# A nanobody against an ArsR family regulator

The nanobody covered a patch of helices, an adjoining loop and part of a strand on its target, an ArsR family DNA-binding transcriptional regulator from Hyphomicrobiales. All structures and outcomes here were computed, and none was confirmed by experiment.

Target sequence: MTRRLDEQSINSAATLLSAIENPKRLAILRILIEGEMPVGHLAETVGLSQSALSQHLAKLRNANVVQTRRDAQTIYYFSRSEPVRQILAALEDIFSEPVSKLSHSA

Starting nanobody: EVQLLESGGGLVQPGGSLRLSCAASGFTFKDDLMSWVRQAPGKGPEWVSGIGGRFRGTYYADSVKGRFTISRDNSKNTLYLQMNSLRAEDTAVYYCAKSKVFGSVSGLEYRGQGTLVTVSS

Here is the predicted structure of the unmutated complex.
Amino acid sequence: MTRRLDEQSINSAATLLSAIENPKRLAILRILIEGEMPVGHLAETVGLSQSALSQHLAKLRNANVVQTRRDAQTIYYFSRSEPVRQILAALEDIFSEPVSKLSHSA
Amino acid sequence: EVQLLESGGGLVQPGGSLRLSCAASGFTFKDDLMSWVRQAPGKGPEWVSGIGGRFRGTYYADSVKGRFTISRDNSKNTLYLQMNSLRAEDTAVYYCAKSKVFGSVSGLEYRGQGTLVTVSS
Repeated sequence: MTRRLDEQSINSAATLLSAIENPKRLAILRILIEGEMPVGHLAETVGLSQSALSQHLAKLRNANVVQTRRDAQTIYYFSRSEPVRQILAALEDIFSEPVSKLSHSA
Repeated sequence: EVQLLESGGGLVQPGGSLRLSCAASGFTFKDDLMSWVRQAPGKGPEWVSGIGGRFRGTYYADSVKGRFTISRDNSKNTLYLQMNSLRAEDTAVYYCAKSKVFGSVSGLEYRGQGTLVTVSS
């Protein structure tokens, strides 16, 4: 049995790809798919101003690929998107360097 | 039952080095975010470093960036922290932690008993 993309699935895929095609948004998602991060720390981690991060996060929120939660004065971002997880895994597979270059590396 | 056992702490002079280890069991280590957290005497806990499970991205608090290196060996279920250029302010009990949050002590699910690092002349 062969899976086929219908028109709705194609539109959803295009929306997802448009949201992640940017190097900074890819970097953000690689962080947020593995754990939550306070929004202030996230800007520093990816090397963006708060304003630039806010613009990127808005694109990710609009594509439904990130979520937020509040704990007291702190807003945390994270991602529960299974499509994002699968795409990031595929990209890692395609572009990763050989693991056996050293015995153990992070 | 989740178990985390830290080792490798001790007394060291300023400028010295130590390597901390954490043996983990009772969960699927390879998929989980792991962190080092420290607590100096009389102070609250401070997040030090984290490492992702699948993508193995490494992240550090500004106070340790460039001096500390986090790593993991999934075949041995072991987390490491290489600490170089140690300073007196690094004196603390260091905890290995299973967490869902980078950059904060919020969201710690489990931590070990800790290992003491003392940096003193």

Residues are numbered sequentially along each chain, without an antibody numbering scheme, and every change was made in the nanobody.

## Tyrosine in place of Gly53

The first variant put tyrosine in place of Gly53, a CDR2 residue whose backbone hydrogen-bonded to target Glu34. It ranked better than the start and became the running best. Tyr53 kept the bond and laid its side chain against Glu34, which probably outweighed the loss of contact between binder Phe55 and target Ala89.

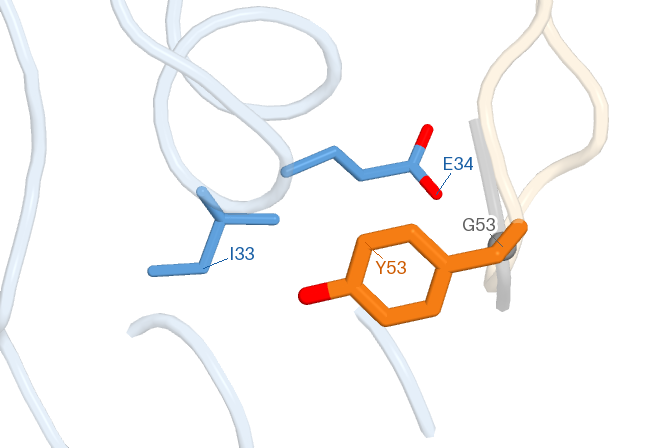
Tyrosine (orange) in place of Gly53 (gray), with target Ile33 and Glu34 in blue. The close-ups each come from a single predicted structure, whose polar contacts are dashed; only those that persist from model to model count as bonds in the text.

## Glutamate in place of Arg54, tryptophan in place of Phe55

Arg54 lay against target Glu34 and Arg85, while Phe55 nestled among target Arg30, Ile33, Glu34, Leu88 and Glu92. Changing both gave a variant predicted to bind far worse. It had no reliable pose, so neither change could be singled out.

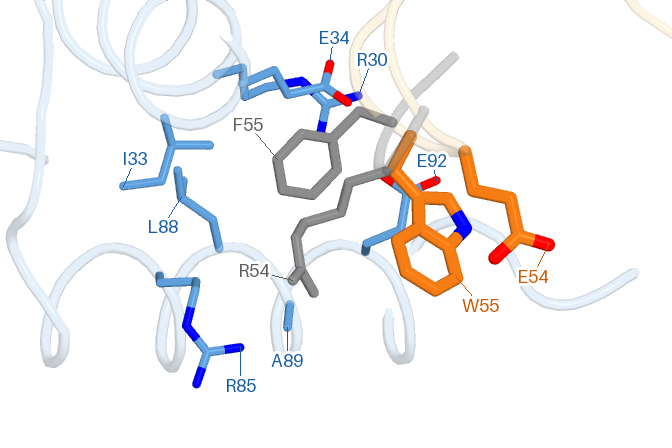
Glu54 and Trp55 laid onto the earlier pose, near target Arg30, Glu34, Arg85 and Leu88.

## Methionine in place of Phe102, arginine in place of Ser104

In CDR3, Phe102 covered target Ile31, Glu34, Gly35 and Met37 and paired its backbone with Glu36. Ser104 only grazed target Pro38 and Tyr76. This variant ranked far worse and could not be placed with confidence. A flexible methionine may have been a poor substitute for a flat ring, or arginine too bulky.

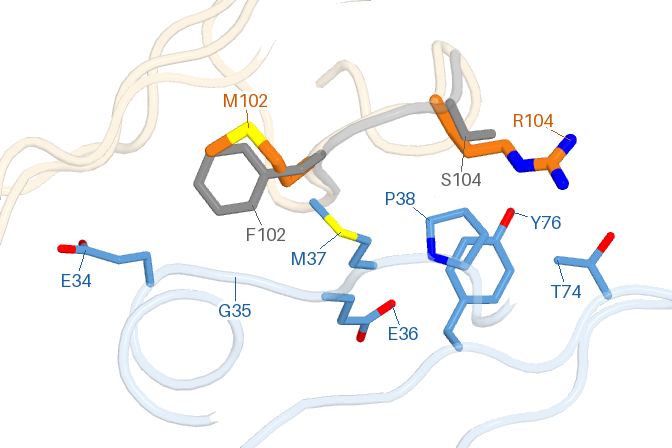
Met102 and Arg104 with target Glu34 through Pro38 and Tyr76.

## Tyrosine in place of Gly52

Gly52 made only glancing contact with target Glu34. With tyrosine there, the nanobody was predicted to bind far worse. No convincing complex emerged, perhaps because this position, unlike its neighbour, had no room for a ring.

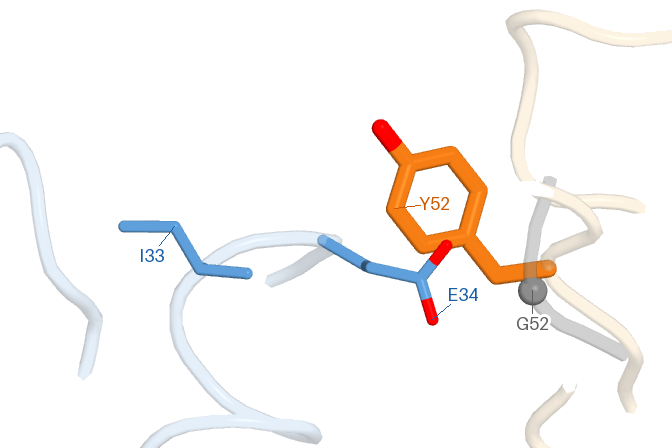
Tyr52 laid onto the earlier pose beside target Ile33 and Glu34.

## Asparagine in place of Phe55, aspartate in place of Ser104

Phe55 filled the site around target Ile33 and Leu88, and Ser104 brushed target Pro38 and Tyr76. Their replacements ranked far worse, leaving the pose uncertain. Asparagine would have offered much less nonpolar surface, though the added acid may also have hurt.

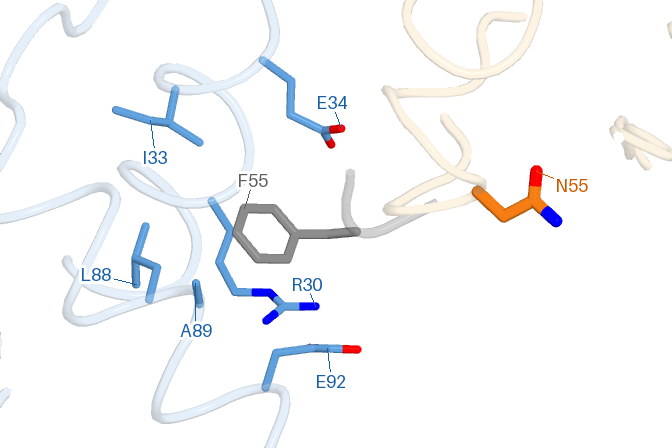
Asn55 overlaid on the earlier pose among target Arg30, Ile33, Leu88 and Glu92.

## Tyrosine in place of Phe55, tryptophan in place of Phe102

Both positions stayed aromatic here. Phe55 had reached target Leu88 and Glu92, and Phe102 had rested on target Ile31 and the following loop. The variant ranked worse than the running best. Trp102 added a hydrogen bond to the backbone of target Ile31, but Tyr55 lost contact with target Glu92, hinting that its hydroxyl fitted poorly.

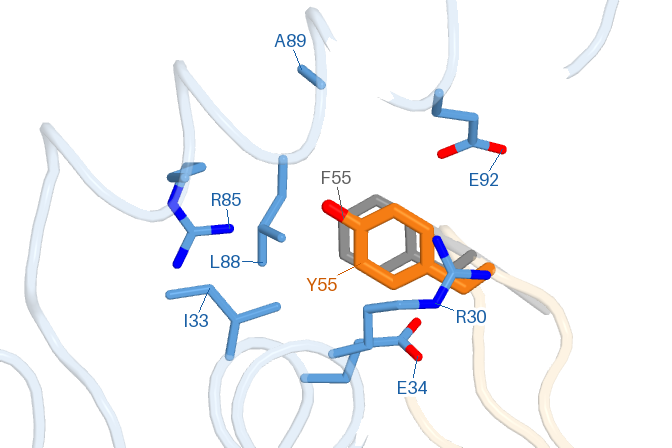
Tyr55 with target Arg30, Ile33, Glu34, Leu88 and Glu92.

## Threonine in place of Phe102, methionine in place of Ser106

Phe102 spanned target Ile31 and Met37, and Ser106 hydrogen-bonded to target Tyr76. After both changes the design was predicted to bind far worse, with no dependable pose. Threonine was probably too short to cover that surface, and methionine lacked serine's hydroxyl; either could have mattered.

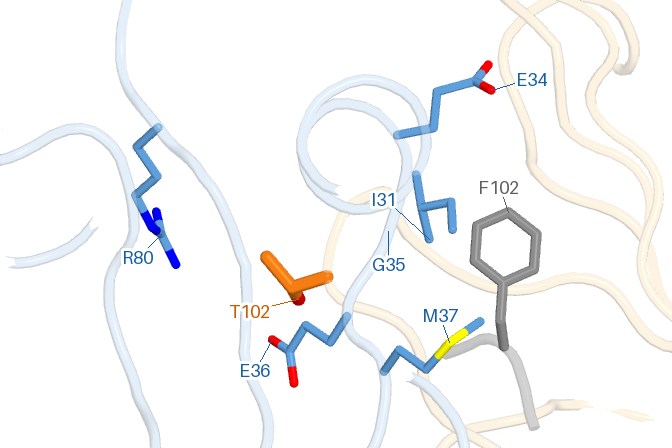
Thr102 laid onto the earlier pose near target Ile31, Gly35 and Met37.

## Lysine in place of Arg54, aspartate in place of Phe102

Arg54 sat close to the like charge of target Arg85, and Phe102 against target Ile31 and Met37. This pair of changes ranked far worse and yielded no trustworthy complex. Since lysine preserved the charge, an acid on a nonpolar patch seemed the likelier cause, although it was not tested alone.

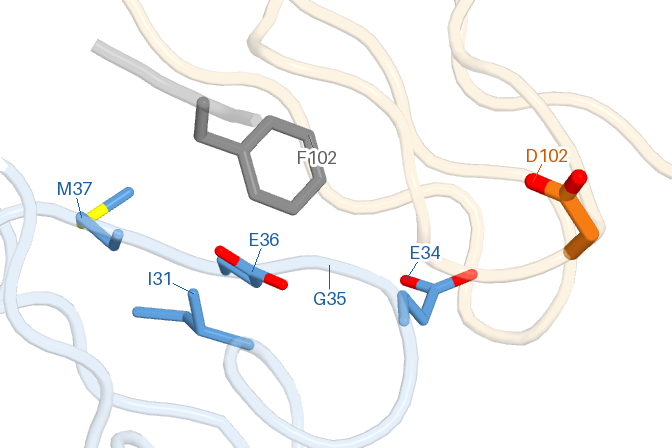
Asp102 overlaid on the earlier pose with target Ile31, Glu34, Glu36 and Met37.

## Glutamate in place of Arg54

Arg54 touched target Glu34 and Arg85, and this time its charge was reversed with no other change. The variant was predicted to bind far worse and had no reliable pose. Glutamate alone was therefore enough to do the damage. Repulsion from target Glu34, Glu92 and Asp93 plausibly outweighed any attraction to Arg85.

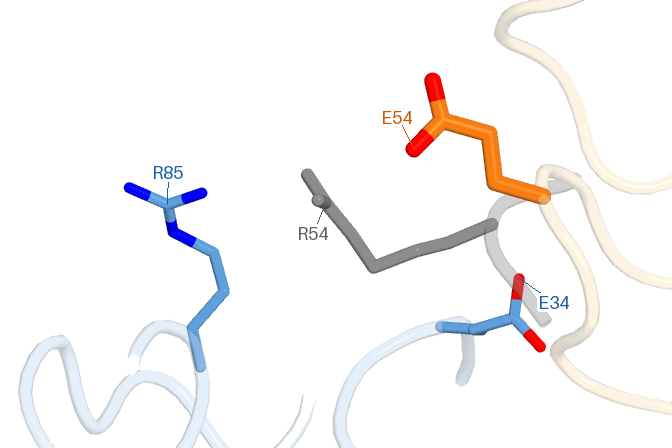
Glu54 laid onto the earlier pose with target Glu34 and Arg85.

## Tryptophan in place of Tyr59, arginine in place of Phe102

Tyr59 leaned on target Ile31 and Thr45, sharing Ile31 with binder Phe102. Replacing the two gave a far worse ranking and an unresolved pose. The larger ring at 59 may have crowded the interface, or the charge at 102 may have suited its nonpolar seat badly.

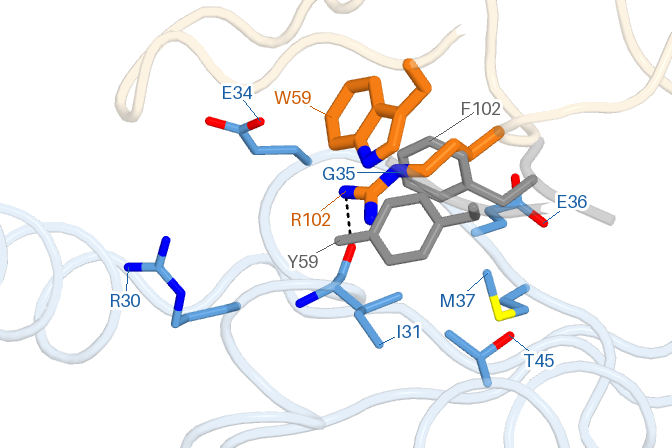
Trp59 and Arg102 with target Ile31, Glu34, Met37 and Thr45.

## Valine in place of Gly57, tryptophan in place of Phe102

Gly57 scarcely reached target Glu34, while Phe102 lay over target Ile31 and the loop beyond it. The variant was predicted to bind better, and both changes were carried forward.

Val57 now pressed against target Arg30 and Ile31. Trp102 kept the backbone pairing with target Glu36 and hydrogen-bonded to the Ile31 backbone, presumably through its indole NH. Binder Tyr59 traded target Ile31 for a hydrogen bond and contact with His41, and the backbone of binder Phe55 bonded to target Arg30. Trp102 had ranked worse alongside Tyr55, so its companion evidently mattered, and its own contribution remained unknown.

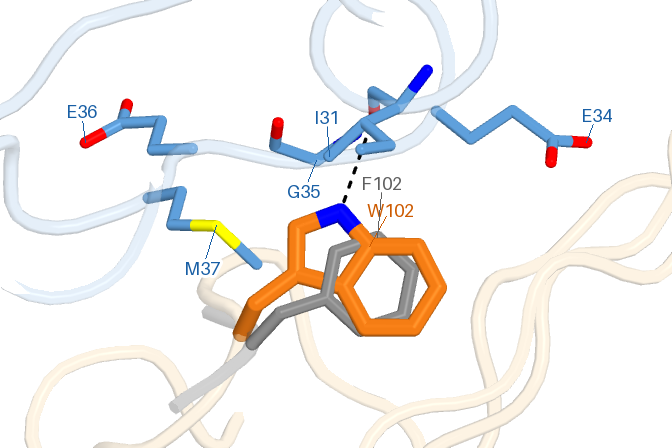
Trp102 with target Ile31, Gly35, Glu36 and Met37.

## Serine in place of Asp32, leucine in place of Val105

Neither Asp32 in CDR1 nor Val105 in CDR3 touched the target consistently. The variant ranked better and became the running best. The new residues made no steady contact either, so the contacts did not explain the gain.

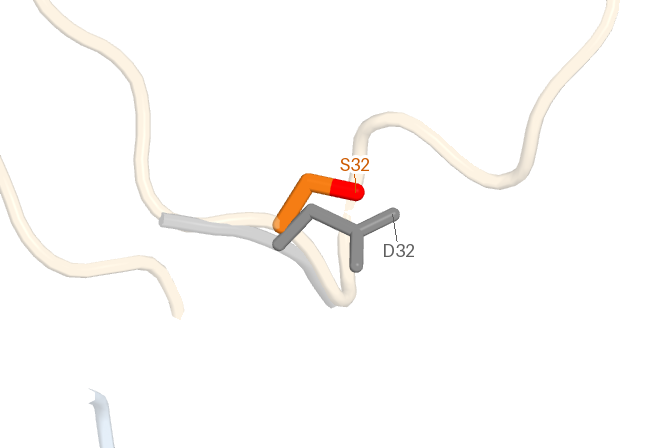
Serine in place of Asp32, with no target residue close enough to draw.

## Tyrosine in place of Phe55, isoleucine in place of Val57

By now Phe55 contacted target Arg30, Ile33, Glu34, Leu88, Ala89 and Glu92, and Val57 met target Arg30 and Ile31. With each slightly enlarged, the design was predicted to bind far worse. Tyr55 lost target Glu34, Leu88 and Ala89 along with its backbone hydrogen bonds, and Ile57 lost target Arg30. Binder Tyr53 gained a bond to the backbone of target Ile33, but the extra bulk appeared to have unseated this part of CDR2.

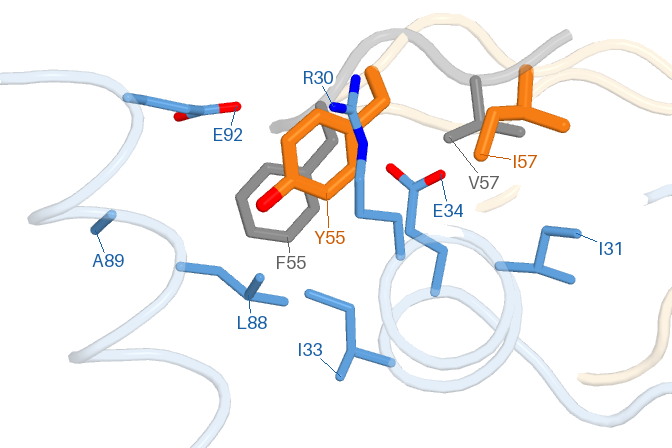
Tyr55 and Ile57 with target Arg30, Ile31, Ile33 and Leu88.

## Glutamate in place of Lys100, lysine in place of Trp102

Lys100 and Trp102 both paired backbone to backbone with target Glu36, and the indole covered target Ile31, Gly35 and Met37. The variant ranked far worse, and its placement was uncertain. Losing the ring and bringing an acid near Glu36 were both plausible causes.

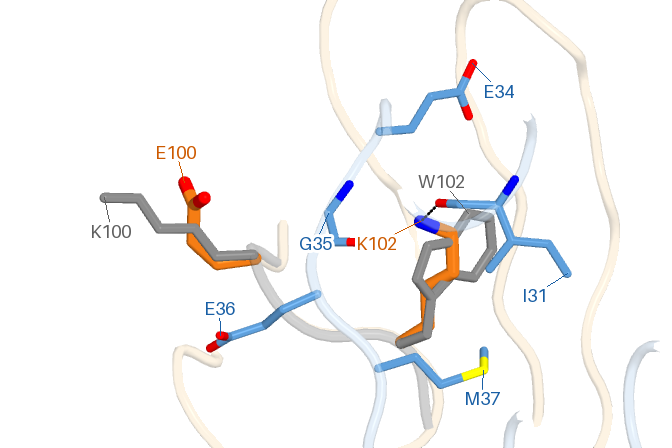
Glu100 and Lys102 with target Ile31, Glu36 and Met37.

## Threonine in place of Ser99, isoleucine in place of Val101

Ser99 had no lasting target contact, whereas Val101 sat against target Glu36 and Tyr76. Together the changes were predicted to bind better, and both were kept. Thr99 still made no steady contact, Ile101 kept valine's partners, and binder Ser106 regained its hydrogen bond to target Tyr76. Fuller packing or a steadier CDR3 may have helped.

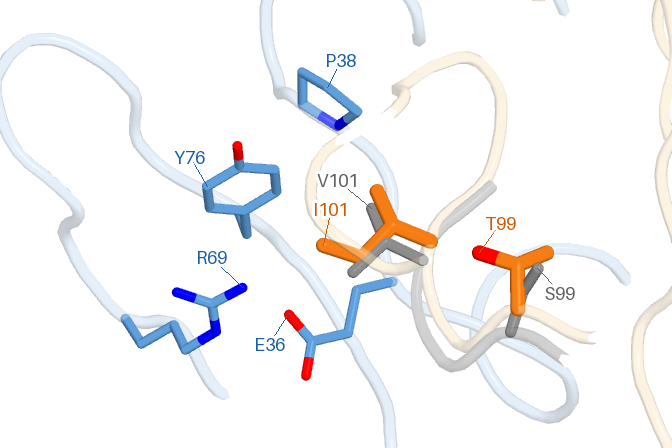
Thr99 and Ile101 with target Glu36, Pro38, Arg69 and Tyr76.

## Leucine in place of Phe55, aspartate in place of Ser104

Phe55 bridged the target helices carrying Ile33 and Ala89, while Ser104 just skimmed target Tyr76. This variant ranked far worse. Asp104 gained contact with target Pro38 and a hydrogen bond to Tyr76, but Leu55 no longer reached target Ile33 or Ala89, and binder Arg54 lost its bond to the Ala89 backbone. Leucine seemed to underfill the site, though a cost from the aspartate could not be excluded.

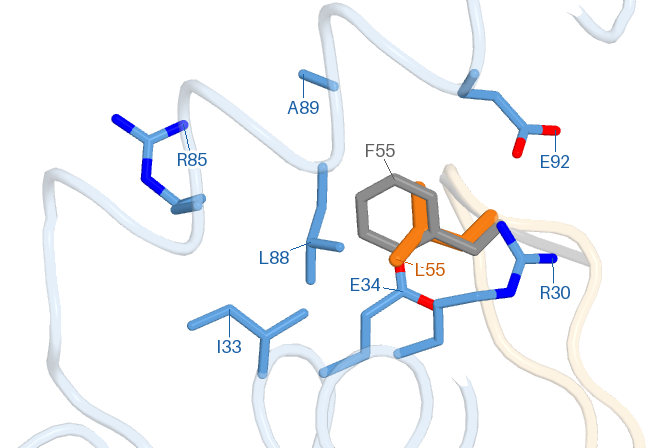
Leu55 with target Arg30, Ile33, Leu88 and Ala89.

## Lysine in place of Tyr53, histidine in place of Phe55

Tyr53 rested on target Glu34 and hydrogen-bonded to target Arg85, with Phe55 between the helices as before. Predicted binding was far worse after these changes. Lys53 held on to Glu34 but not Arg85, His55 made no steady contact, and binder Arg54 came away from target Ala89. A smaller, more polar ring probably suited the site poorly, and lysine near Arg85 may have added repulsion.

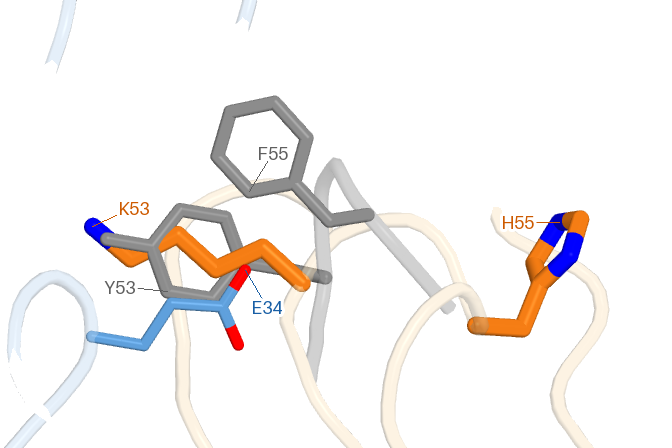
Lys53 and His55 beside target Glu34, with the old binder laid onto the new pose.

## The final design and what the target favored

The best design overall was the variant that introduced Thr99 and Ile101, which also carried Ser32, Tyr53, Val57, Trp102 and Leu105. It ranked far better than the start, and its interface was predicted with confidence.

Final nanobody: EVQLLESGGGLVQPGGSLRLSCAASGFTFKDSLMSWVRQAPGKGPEWVSGIGYRFRVTYYADSVKGRFTISRDNSKNTLYLQMNSLRAEDTAVYYCAKTKIWGSLSGLEYRGQGTLVTVSS

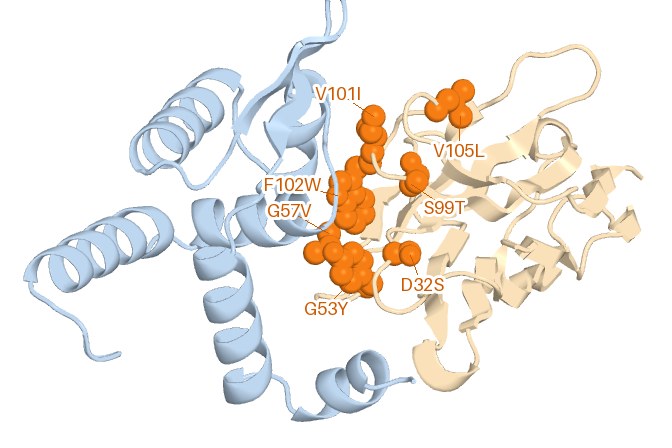
The final complex, with the target pale blue, the binder pale orange and side chains that differ from the start as orange spheres.

In CDR2, the predictions favored phenylalanine at 55, seated among target Arg30, Ile33, Glu34, Leu88, Ala89 and Glu92. Every variant replacing it ranked worse, although each carried a second change. Around it they favored tyrosine at 53 against target Glu34, valine at 57 against target Arg30, and tyrosine at 59 against target Met37, His41 and Thr45. Arginine suited 54, where it ended in a salt bridge with target Asp93.

In CDR3, they favored backbone pairing from positions 100 and 102 to target Glu36, a large aromatic at 102 over target Ile31 and Met37, and a branched nonpolar residue at 101 and serine at 106 beside target Tyr76.

The clearest things to avoid, each tested alone, were tyrosine at 52 and glutamate at 54. On the weaker evidence of paired changes, the predictions also disfavored nonaromatic residues at 102, charged residues at 104, and even conservative substitutes for Phe55.